# Nanobody mutations against translation initiation factor 1A

Target, translation initiation factor 1A: MSSKKELEKEEQKKQEEIRRAKLPRKENLELFGVVLQLFGGDQIKVSCEDGIERMCRIPGKIKKRVWIRERDIVIVRLWDFQPIKADIIWRYTGVQAEHLKKKGFLNKLPL

Starting binder, a 121-residue nanobody (VHH): EVQLVESGGGLVQPGGSLRLSCAASGRTSGIPVVGWFRQAPGKGRELVASIRIVYGTTYYPDSVEGRFTISRDNAKRMVYLQMNSLRAEDTAVYYCAALVLDEDLRRKDYWGQGTQVTVSS

Predicted starting complex, target first:
């Protein structure tokens, strides 16, 4: 069984991770999304909170840091004046996604 | 509600330069992106430059890259398009546009009235 100290350390890590969770900002054309399907060539279909499914790109610096999987919760950034295109700019961890869901931030997504 | 007014259009010789201005008024705080479009007779509107207001990140299509520069002056609520090395095919009405997401995350586009640019010998 885990010690009380190990459980407290684990809880502190979860709270730190939750504190680091960014939110999408409308002034940057950012939205929540859920990954529906991965295609080759860095193309990922995402269901966005505005009700639109978009074929999104993964910018190079995101591609190097994280692996995107189906049902991951992401932030997408819409392209300038091209309403059906977006880039994935953030992927939430499971802890962060669970927290966002509990707080009602993901209510417009088809989860 | 956002109002946009373009100015600075006119007649210029090939190889010349022109600077367009877009004045924004109304509820301008929080506008994510402003862009310049052009429309030649019988053609659809074409994006020629855009700028993200918060980050200053710019975009240009291949047809104008290296010749056009978009910039902003947030204190004056102005966006500019510097057009260099102008060609006859740049002749068009140029429009300033702002793209906004409303409270329901619906896209709203605001457009100016347009300013004519004519490149001719």
């Amino acid at each position: 069984m885990s010690s009380k100290k190990e459980l407290e350390k684990e809880e502190q890590k979860k709270q730190e991770e939750i504190r680091r969770a960014k939110l999408p900002r409308k002034e940057n054309l950012e939205l929540f999304g859920v990954v529906l399907q991965l295609f080759g060539g860095d193309q990922i279909k995402v269901s966005c909170e505005d009700g639109i499914e978009r074929m999104c790109r993964i910018p190079g610096k995101i591609k190097k840091r994280v692996w995107i999987r189906e049902r991951d919760i992401v932030i997408v950034r819409l392209w300038d004046f091209q309403p059906i295109k977006a880039d994935i700019i953030w992927r939430y961890t499971g802890v962060q996604a669970e927290h966002l869901k509990k707080k009602g931030f993901l209510n417009k997504l088809p989860l | 509600e956002v109002q946009l007014v373009e100015s600075g259009g006119g007649l210029v010789q090939p190889g010349g330069s022109l600077r367009l201005s877009c004045a924004a008024s109304g509820r301008t705080s929080g506008i994510p992106v402003v862009g310049w479009f052009r429309q030649a007779p019988g053609k659809g509107r074409e994006l020629v430059a855009s700028i993200r207001i918060v980050y200053g990140t710019t975009y240009y299509p291949d047809s104008v890259e290296g010749r056009f520069t978009i910039s902003r002056d947030n204190a004056k609520r102005m966006v500019y398009l510097q057009m260099n090395s102008l060609r006859a095919e740049d002749t068009a009405v140029y429009y300033c546009a702002a793209l906004v997401l409303d409270e329901d995350l619906r896209r709203k586009d605001y457009w100016g009235q347009g300013t004519q640019v004519t490149v001719s010998s």

The site combined the target's hydrophobic L29, L31, F81 and P83 with polar loop residues, including K26, E27, N28, E49 and D80. Target F81 lay against the nanobody's V33, F37, S50, A97 and L99, while binder R52 formed a salt bridge with target D80.

Nothing here was measured: all structures and effects are predictions. Numbering is sequential along each chain, with no antibody scheme, and residues are the binder's unless marked as the target's. Each trial modified the baseline, the best design up to that point.

## Trial 1: L99R/D102S/L105I

Once L99R/D102S/L105I was made, the binder was predicted to grip far more loosely than the baseline. No reliable complex emerged. In CDR3, L99 had rested on target L29 and F81, probably a poor place for arginine's charge. D102 had only grazed target K26, while L105 had met target K26, L31 and E49.

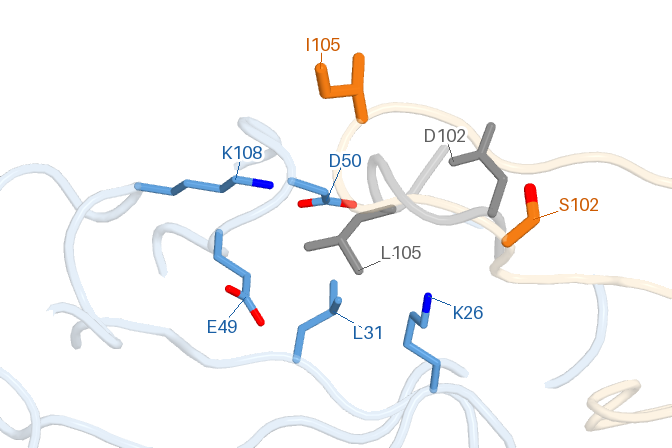
L105I and D102S, overlaid on the earlier pose near target K26, L31 and E49, with old side chains gray, new ones orange and target residues blue. In every panel, a dashed line is a polar contact in that particular model; the description keeps to bonds found in a majority of the models.

## Trial 2: V34F/L101K

The call for V34F/L101K was that predicted binding fell sharply. The binder could not be placed with confidence. Lysine brought a charge where L101 had covered target L29, and phenylalanine may have crowded CDR1, where V34 had scarcely reached target F81.

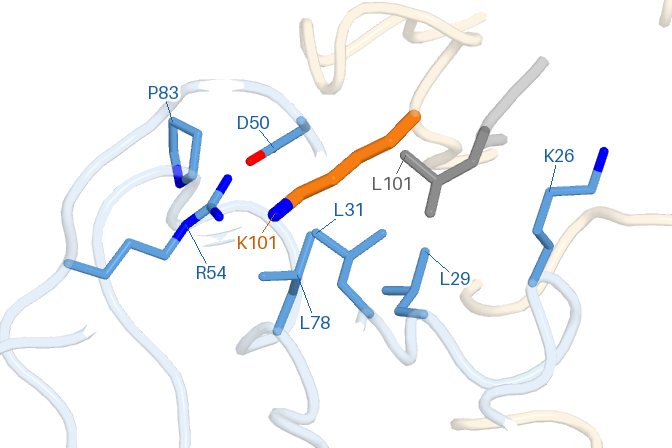
L101K, overlaid on the earlier pose near target K26, L29 and L31.

## Trial 3: V34L/V54F/L99N/R107H

The set V34L/V54F/L99N/R107H was predicted to underperform the baseline badly. Its placement was uncertain. Polar asparagine plausibly suited target L29 and F81 less than leucine had. R107 had leaned on target P83, while V34 and V54, both now larger, had made only glancing contact.

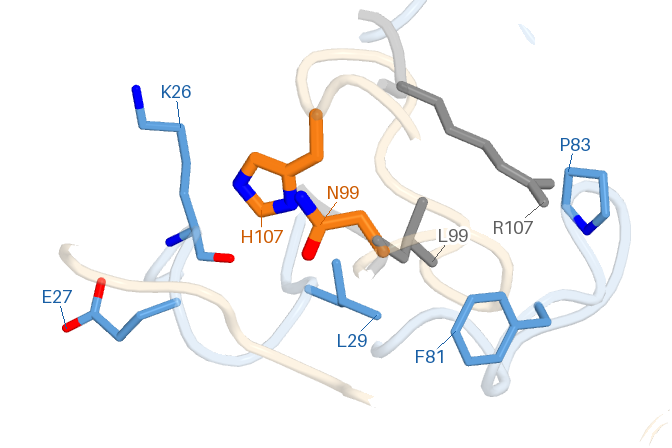
R107H and L99N, overlaid on the earlier pose near target L29, F81 and P83.

## Trial 4: S50G/Y55F

With S50G/Y55F, the modelled grip was far looser than the baseline's. No dependable binding mode remained. Each mutation removed a CDR2 hydroxyl: S50 had hydrogen-bonded to target D80, and Y55 to target N28. Either loss could have mattered.

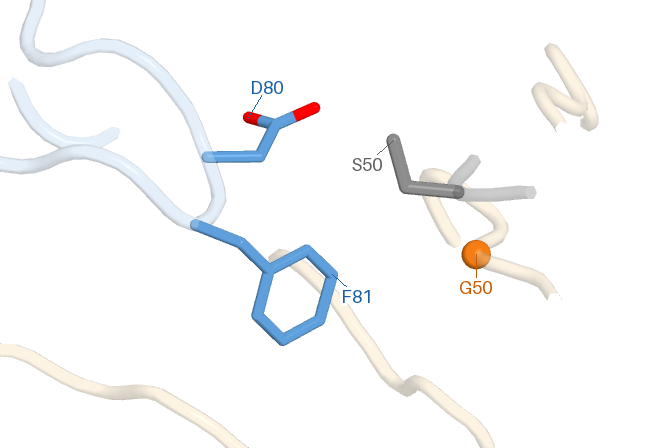
S50G beside target D80 and F81.

## Trial 5: P32Y/R52H/Y55F

For P32Y/R52H/Y55F, predicted binding was down steeply. The complex was poorly defined. R52 had paired with target D80 and hydrogen-bonded to the backbone of target N28 and L78, which shorter, mostly neutral histidine was unlikely to reproduce. The Y55 hydroxyl was also gone, and a large ring replaced P32 against target E27 and L29.

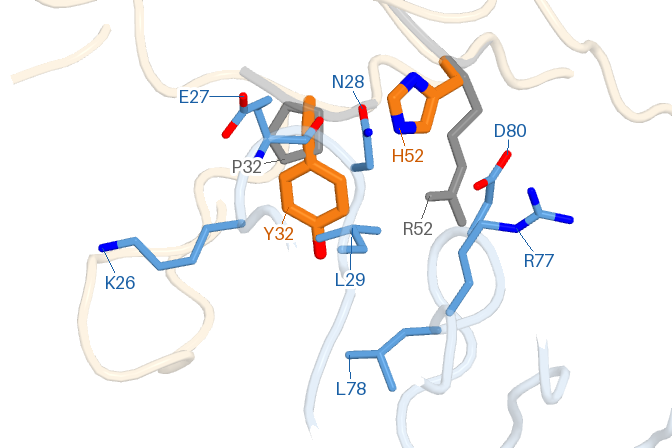
R52H and P32Y, overlaid on the earlier pose near target E27, N28, L29 and D80.

## Trial 6: A97L/L101Y

Against the baseline, A97L/L101Y was predicted to fare far worse. It found no convincing position on the target. A97 had touched target F81 and L101 target L29, so the added bulk may have overfilled either spot.

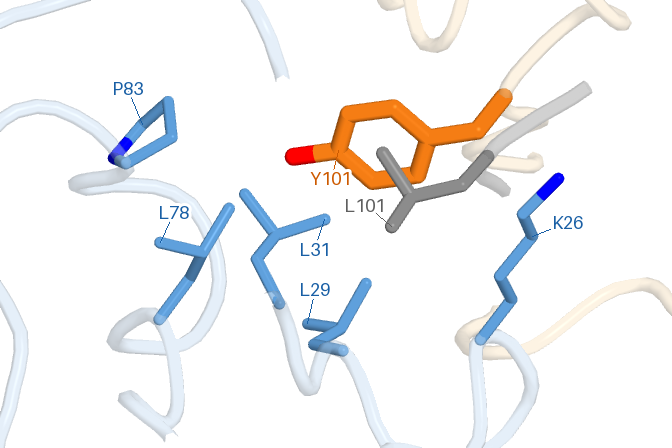
L101Y beside target K26, L29 and L31.

## Trial 7: P32Q/G35M/D102E

Once P32Q/G35M/D102E was made, the expected grip became far looser. The docking was unreliable. G35 had sat just within reach of target F81, where methionine might obstruct the ring's approach. Glutamine replaced proline's compact contact with target E27 and L29, while D102E kept its charge near target K26.

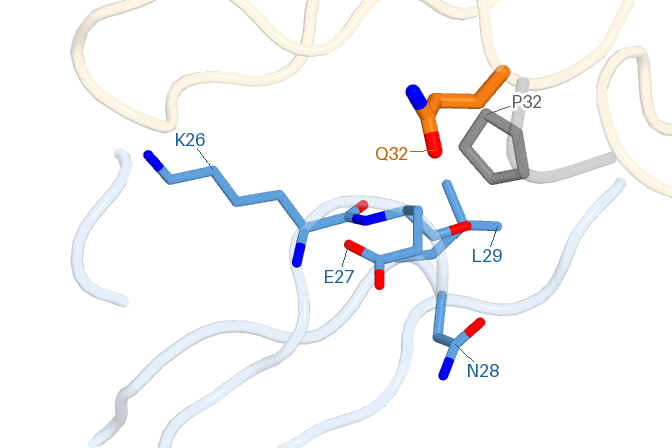
P32Q beside target E27, N28 and L29.

## Trial 8: L99I/L105T/R107F

The call for L99I/L105T/R107F was that predicted binding rose. I99 still covered target L29 and F81. T105 stayed on target L31 and E49 but left K26, and F107 offered target P83 a ring instead of a charged side chain, plausibly a better match.

Elsewhere, L101 reached target L31 and the E103 backbone bonded to target K26, although Y55 lost its hydrogen bond to target N28. All three mutations entered the baseline.

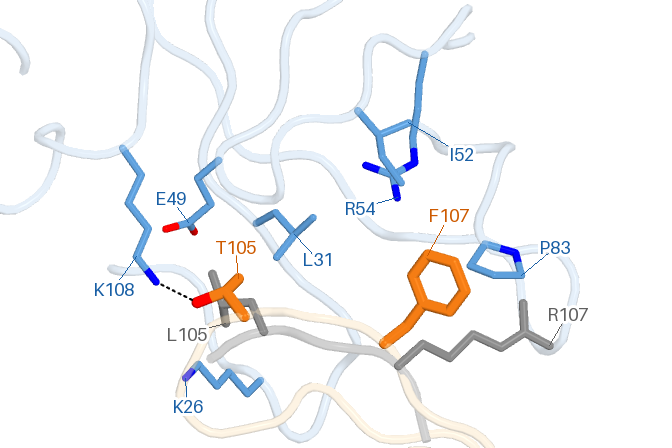
L105T and R107F near target L31, E49 and P83.

## Trial 9: I99Y/L101Q

The set I99Y/L101Q underperformed the new baseline in prediction. Y99 added target P83 to its partners, but Q101 merely brushed target L31, where leucine had engaged target K26, L29 and L31. The backbone hydrogen bonds from E103 to target K26 and D104 to target K108 disappeared, suggesting that CDR3 had shifted.

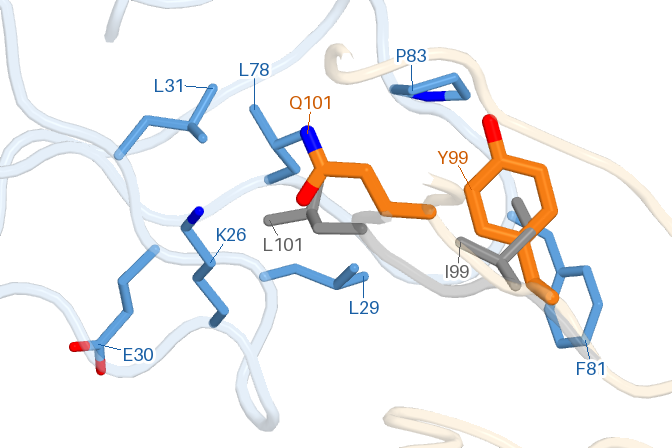
I99Y and L101Q near target L29, L31, F81 and P83.

## Trial 10: G30D/A97G/D104N

With G30D/A97G/D104N, the binder was expected to hold far more loosely than the baseline. No trustworthy arrangement was found. A97G removed a methyl group from target F81. G30D put an acid near target E27 and D104N removed one near target K108, both potentially unfavorable.

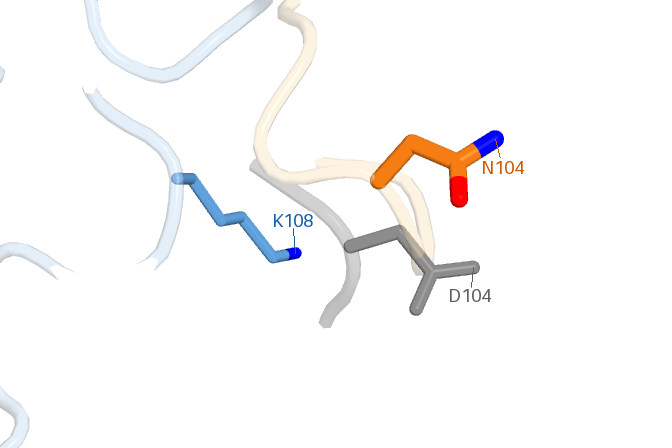
D104N beside target K108.

## Trial 11: I31M/L101F/F107P

For I31M/L101F/F107P, computed binding dropped heavily. The binder's position was unresolved. Proline removed the aromatic ring from target P83 and may have distorted CDR3, while phenylalanine changed the shape presented to target K26, L29 and L31. I31 had made no lasting contact.

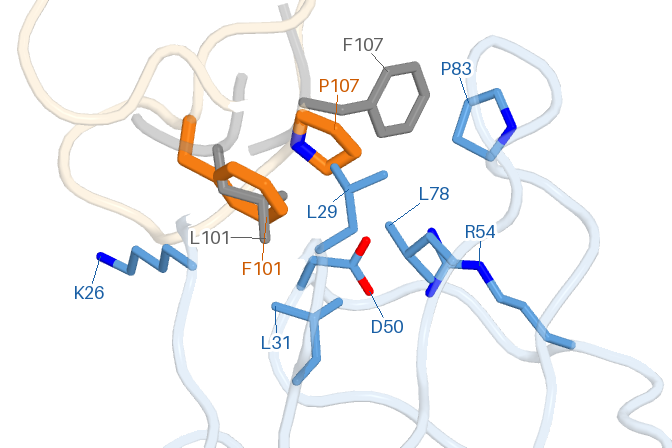
L101F and F107P near target L29, L31 and P83.

## Trial 12: P32H/V34L/I99V

The set P32H/V34L/I99V was predicted to fall far short of the baseline. It yielded no credible complex. Valine offered target L29 and F81 less surface, and histidine replaced proline against target E27, N28 and L29. Position 34 was enlarged again, perhaps disturbing the nanobody's own packing.

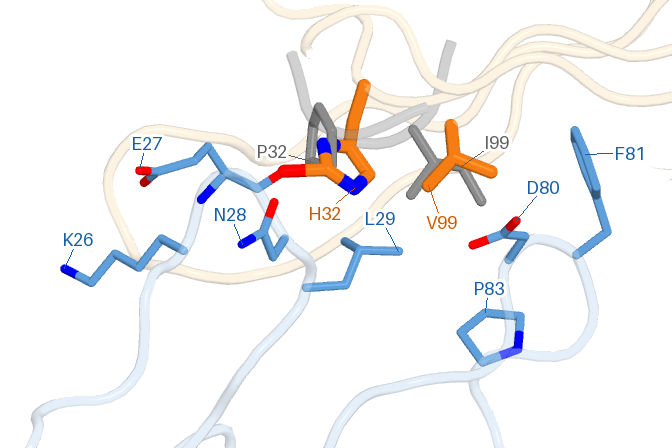
P32H and I99V near target E27, L29 and F81.

## Trial 13: P32N/D102V/E103Y/D109I

Once P32N/D102V/E103Y/D109I was made, the binder was predicted to grip more tightly than the baseline. D109 had lacked a steady partner, whereas I109 settled on target F81 and P83, probably extending the hydrophobic interface. D104 gained a salt bridge to target K108, T105 reached target D50, and F107 reached target K26.

There were losses too: N32 touched only target E27, positions 102 and 103 lost their backbone bonds to target K26, and L101 left target L29 and L31. All four mutations were carried forward.

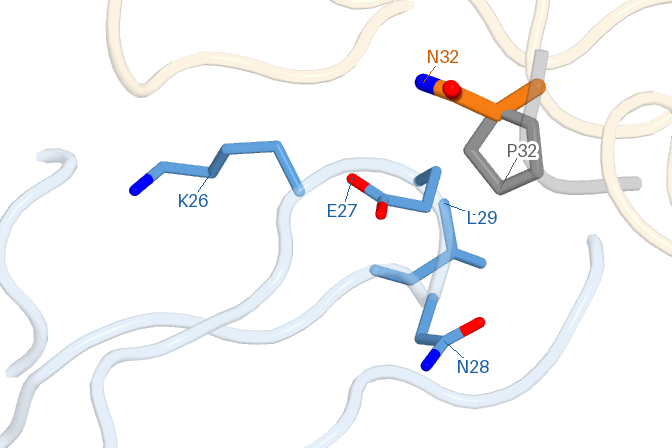
P32N beside target K26, E27, N28 and L29.

## Trial 14: V33I/I99V/F107Y

The call for V33I/I99V/F107Y was that predicted binding declined. I33 kept valine's partners, but V99 no longer reached target D80. Y107 hydrogen-bonded to the backbone of target W79, F81 and Q82 and touched P83, while giving up phenylalanine's contacts with target K26 and L31. The new bonds apparently did not offset the lost packing.

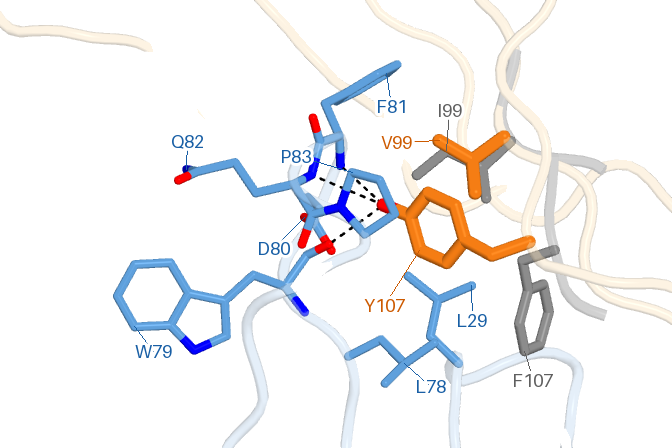
F107Y and I99V near target L29, W79, F81 and Q82.

## Trial 15: V33I/R106Q

The set V33I/R106Q was predicted to outperform the baseline. I33 presented a larger side chain to the same target L29, D80 and F81. R106 had hardly met target D50, whereas Q106 lay against it and hydrogen-bonded to its backbone. N32 also bonded to the backbone of target K26.

Both mutations were kept. V33I had appeared in the previous trial too, so that setback more likely came from I99V or F107Y.

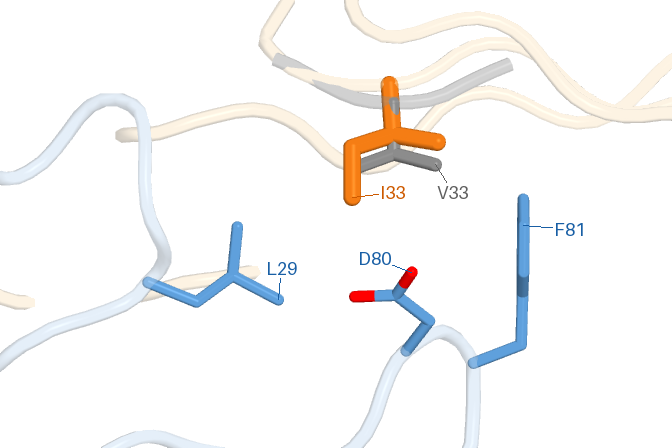
V33I beside target L29, D80 and F81.

## Trial 16: N32Y/G35N/Y55F

With N32Y/G35N/Y55F, the predicted hold was far looser than the baseline's. The model gave no firm placement. N32 had bonded to the backbone of target K26, and Y55 by now to target R25 and E27, bonds that phenylalanine's ring could not supply. Asparagine at 35 may also have crowded target F81.

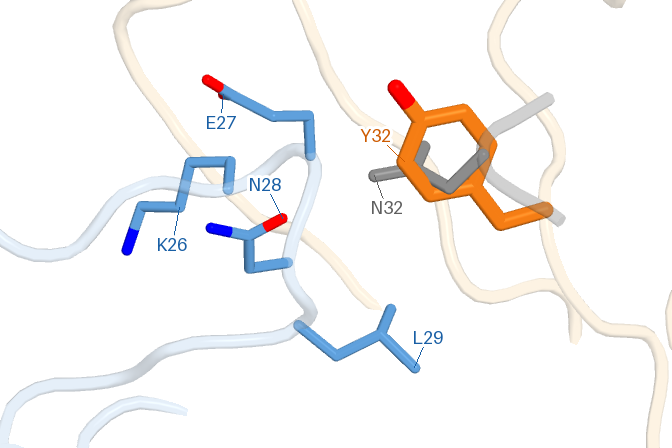
N32Y beside target K26, E27, N28 and L29.

## Trial 17: I99Y/T105A

For I99Y/T105A, expected binding was down sharply. The binding mode became uncertain. Tyrosine may have been too large for isoleucine's place against target L29, D80 and F81, while alanine offered target E49 and D50 less contact and no hydroxyl.

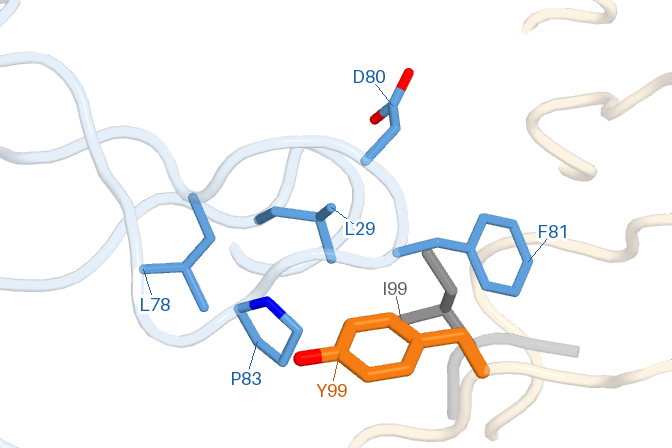
I99Y beside target L29, D80 and F81.

## Trial 18: N32L/T57S/Y103G

The set N32L/T57S/Y103G beat the baseline in prediction. L32 rested on target E27, replacing asparagine's bond to the backbone of target K26. Neither S57 nor G103 held a steady contact, and Y103 had only skimmed target K108. The contacts did not explain the gain. All three mutations joined the baseline.

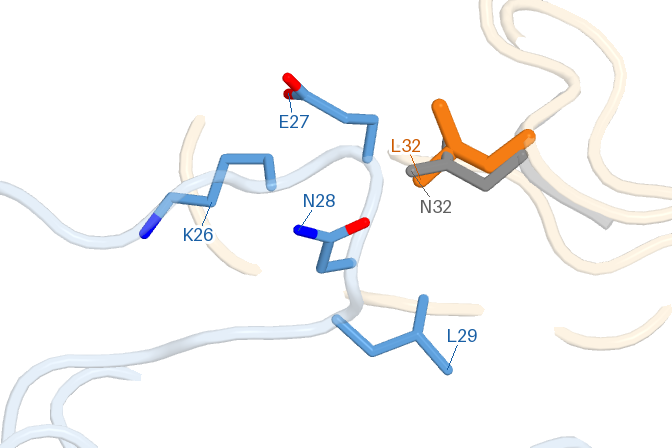
N32L beside target K26, E27, N28 and L29.

## Trial 19: D104P/T105L

Once D104P/T105L was made, the binder was predicted to grip more loosely than the baseline. The P104 backbone bonded to target K26, and L105 added target K108 to its contacts with E49 and D50. However, Q106 lost its bond to the backbone of target D50. Leucine may also have suited this acidic patch less than threonine.

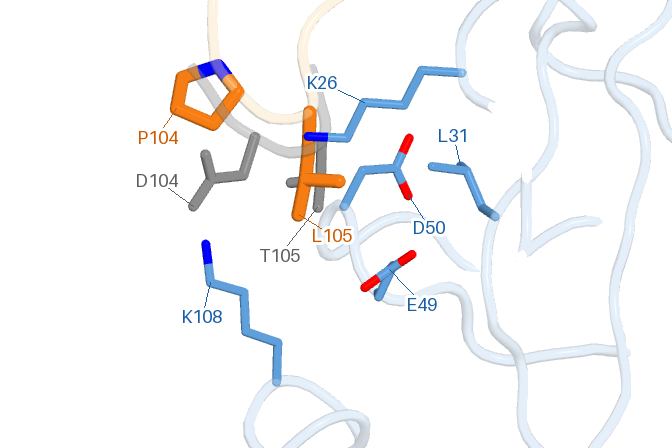
T105L and D104P near target K26, E49, D50 and K108.

## Final design

The best design came from trial 18 and carried P32L/V33I/T57S/L99I/D102V/E103G/L105T/R106Q/R107F/D109I. It was predicted to bind far better than the starting nanobody, with a confidently modelled interface.

Final sequence: EVQLVESGGGLVQPGGSLRLSCAASGRTSGILIVGWFRQAPGKGRELVASIRIVYGSTYYPDSVEGRFTISRDNAKRMVYLQMNSLRAEDTAVYYCAAIVLVGDTQFKIYWGQGTQVTVSS

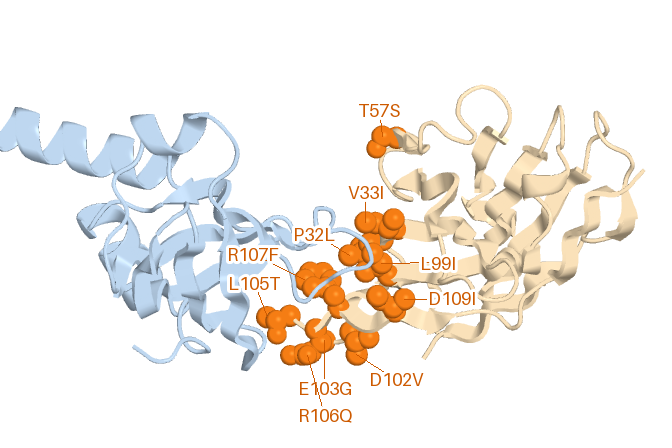
The final complex, with the target pale blue, the binder pale orange and side chains that differ from the start as orange spheres.

## What this target wants from a binder

Every trial combined mutations, so preferences at single positions are inferences. The predictions favored a hydrophobic center, with I33, F37, A97, I99 and I109 around target F81. I33 and I99 also covered target L29, while F107 spanned target K26, L29, L31 and L78, with L101 alongside on target K26.

Around that center, they favored polar partners: R52 for target D80, the Y55 hydroxyl for target R25 and E27, and T105 and Q106 at target E49 and D50. Position 32, beside target E27, accepted leucine or asparagine, whereas variants with tyrosine, histidine or glutamine there fared poorly.

The predictions argued against enlarging V34 or G35, resizing A97, replacing L101 with polar or aromatic residues, and removing the Y55 hydroxyl. At 99, they favored isoleucine over smaller, aromatic or polar side chains. Extra hydrogen bonds did not guarantee better predicted binding when existing packing was lost.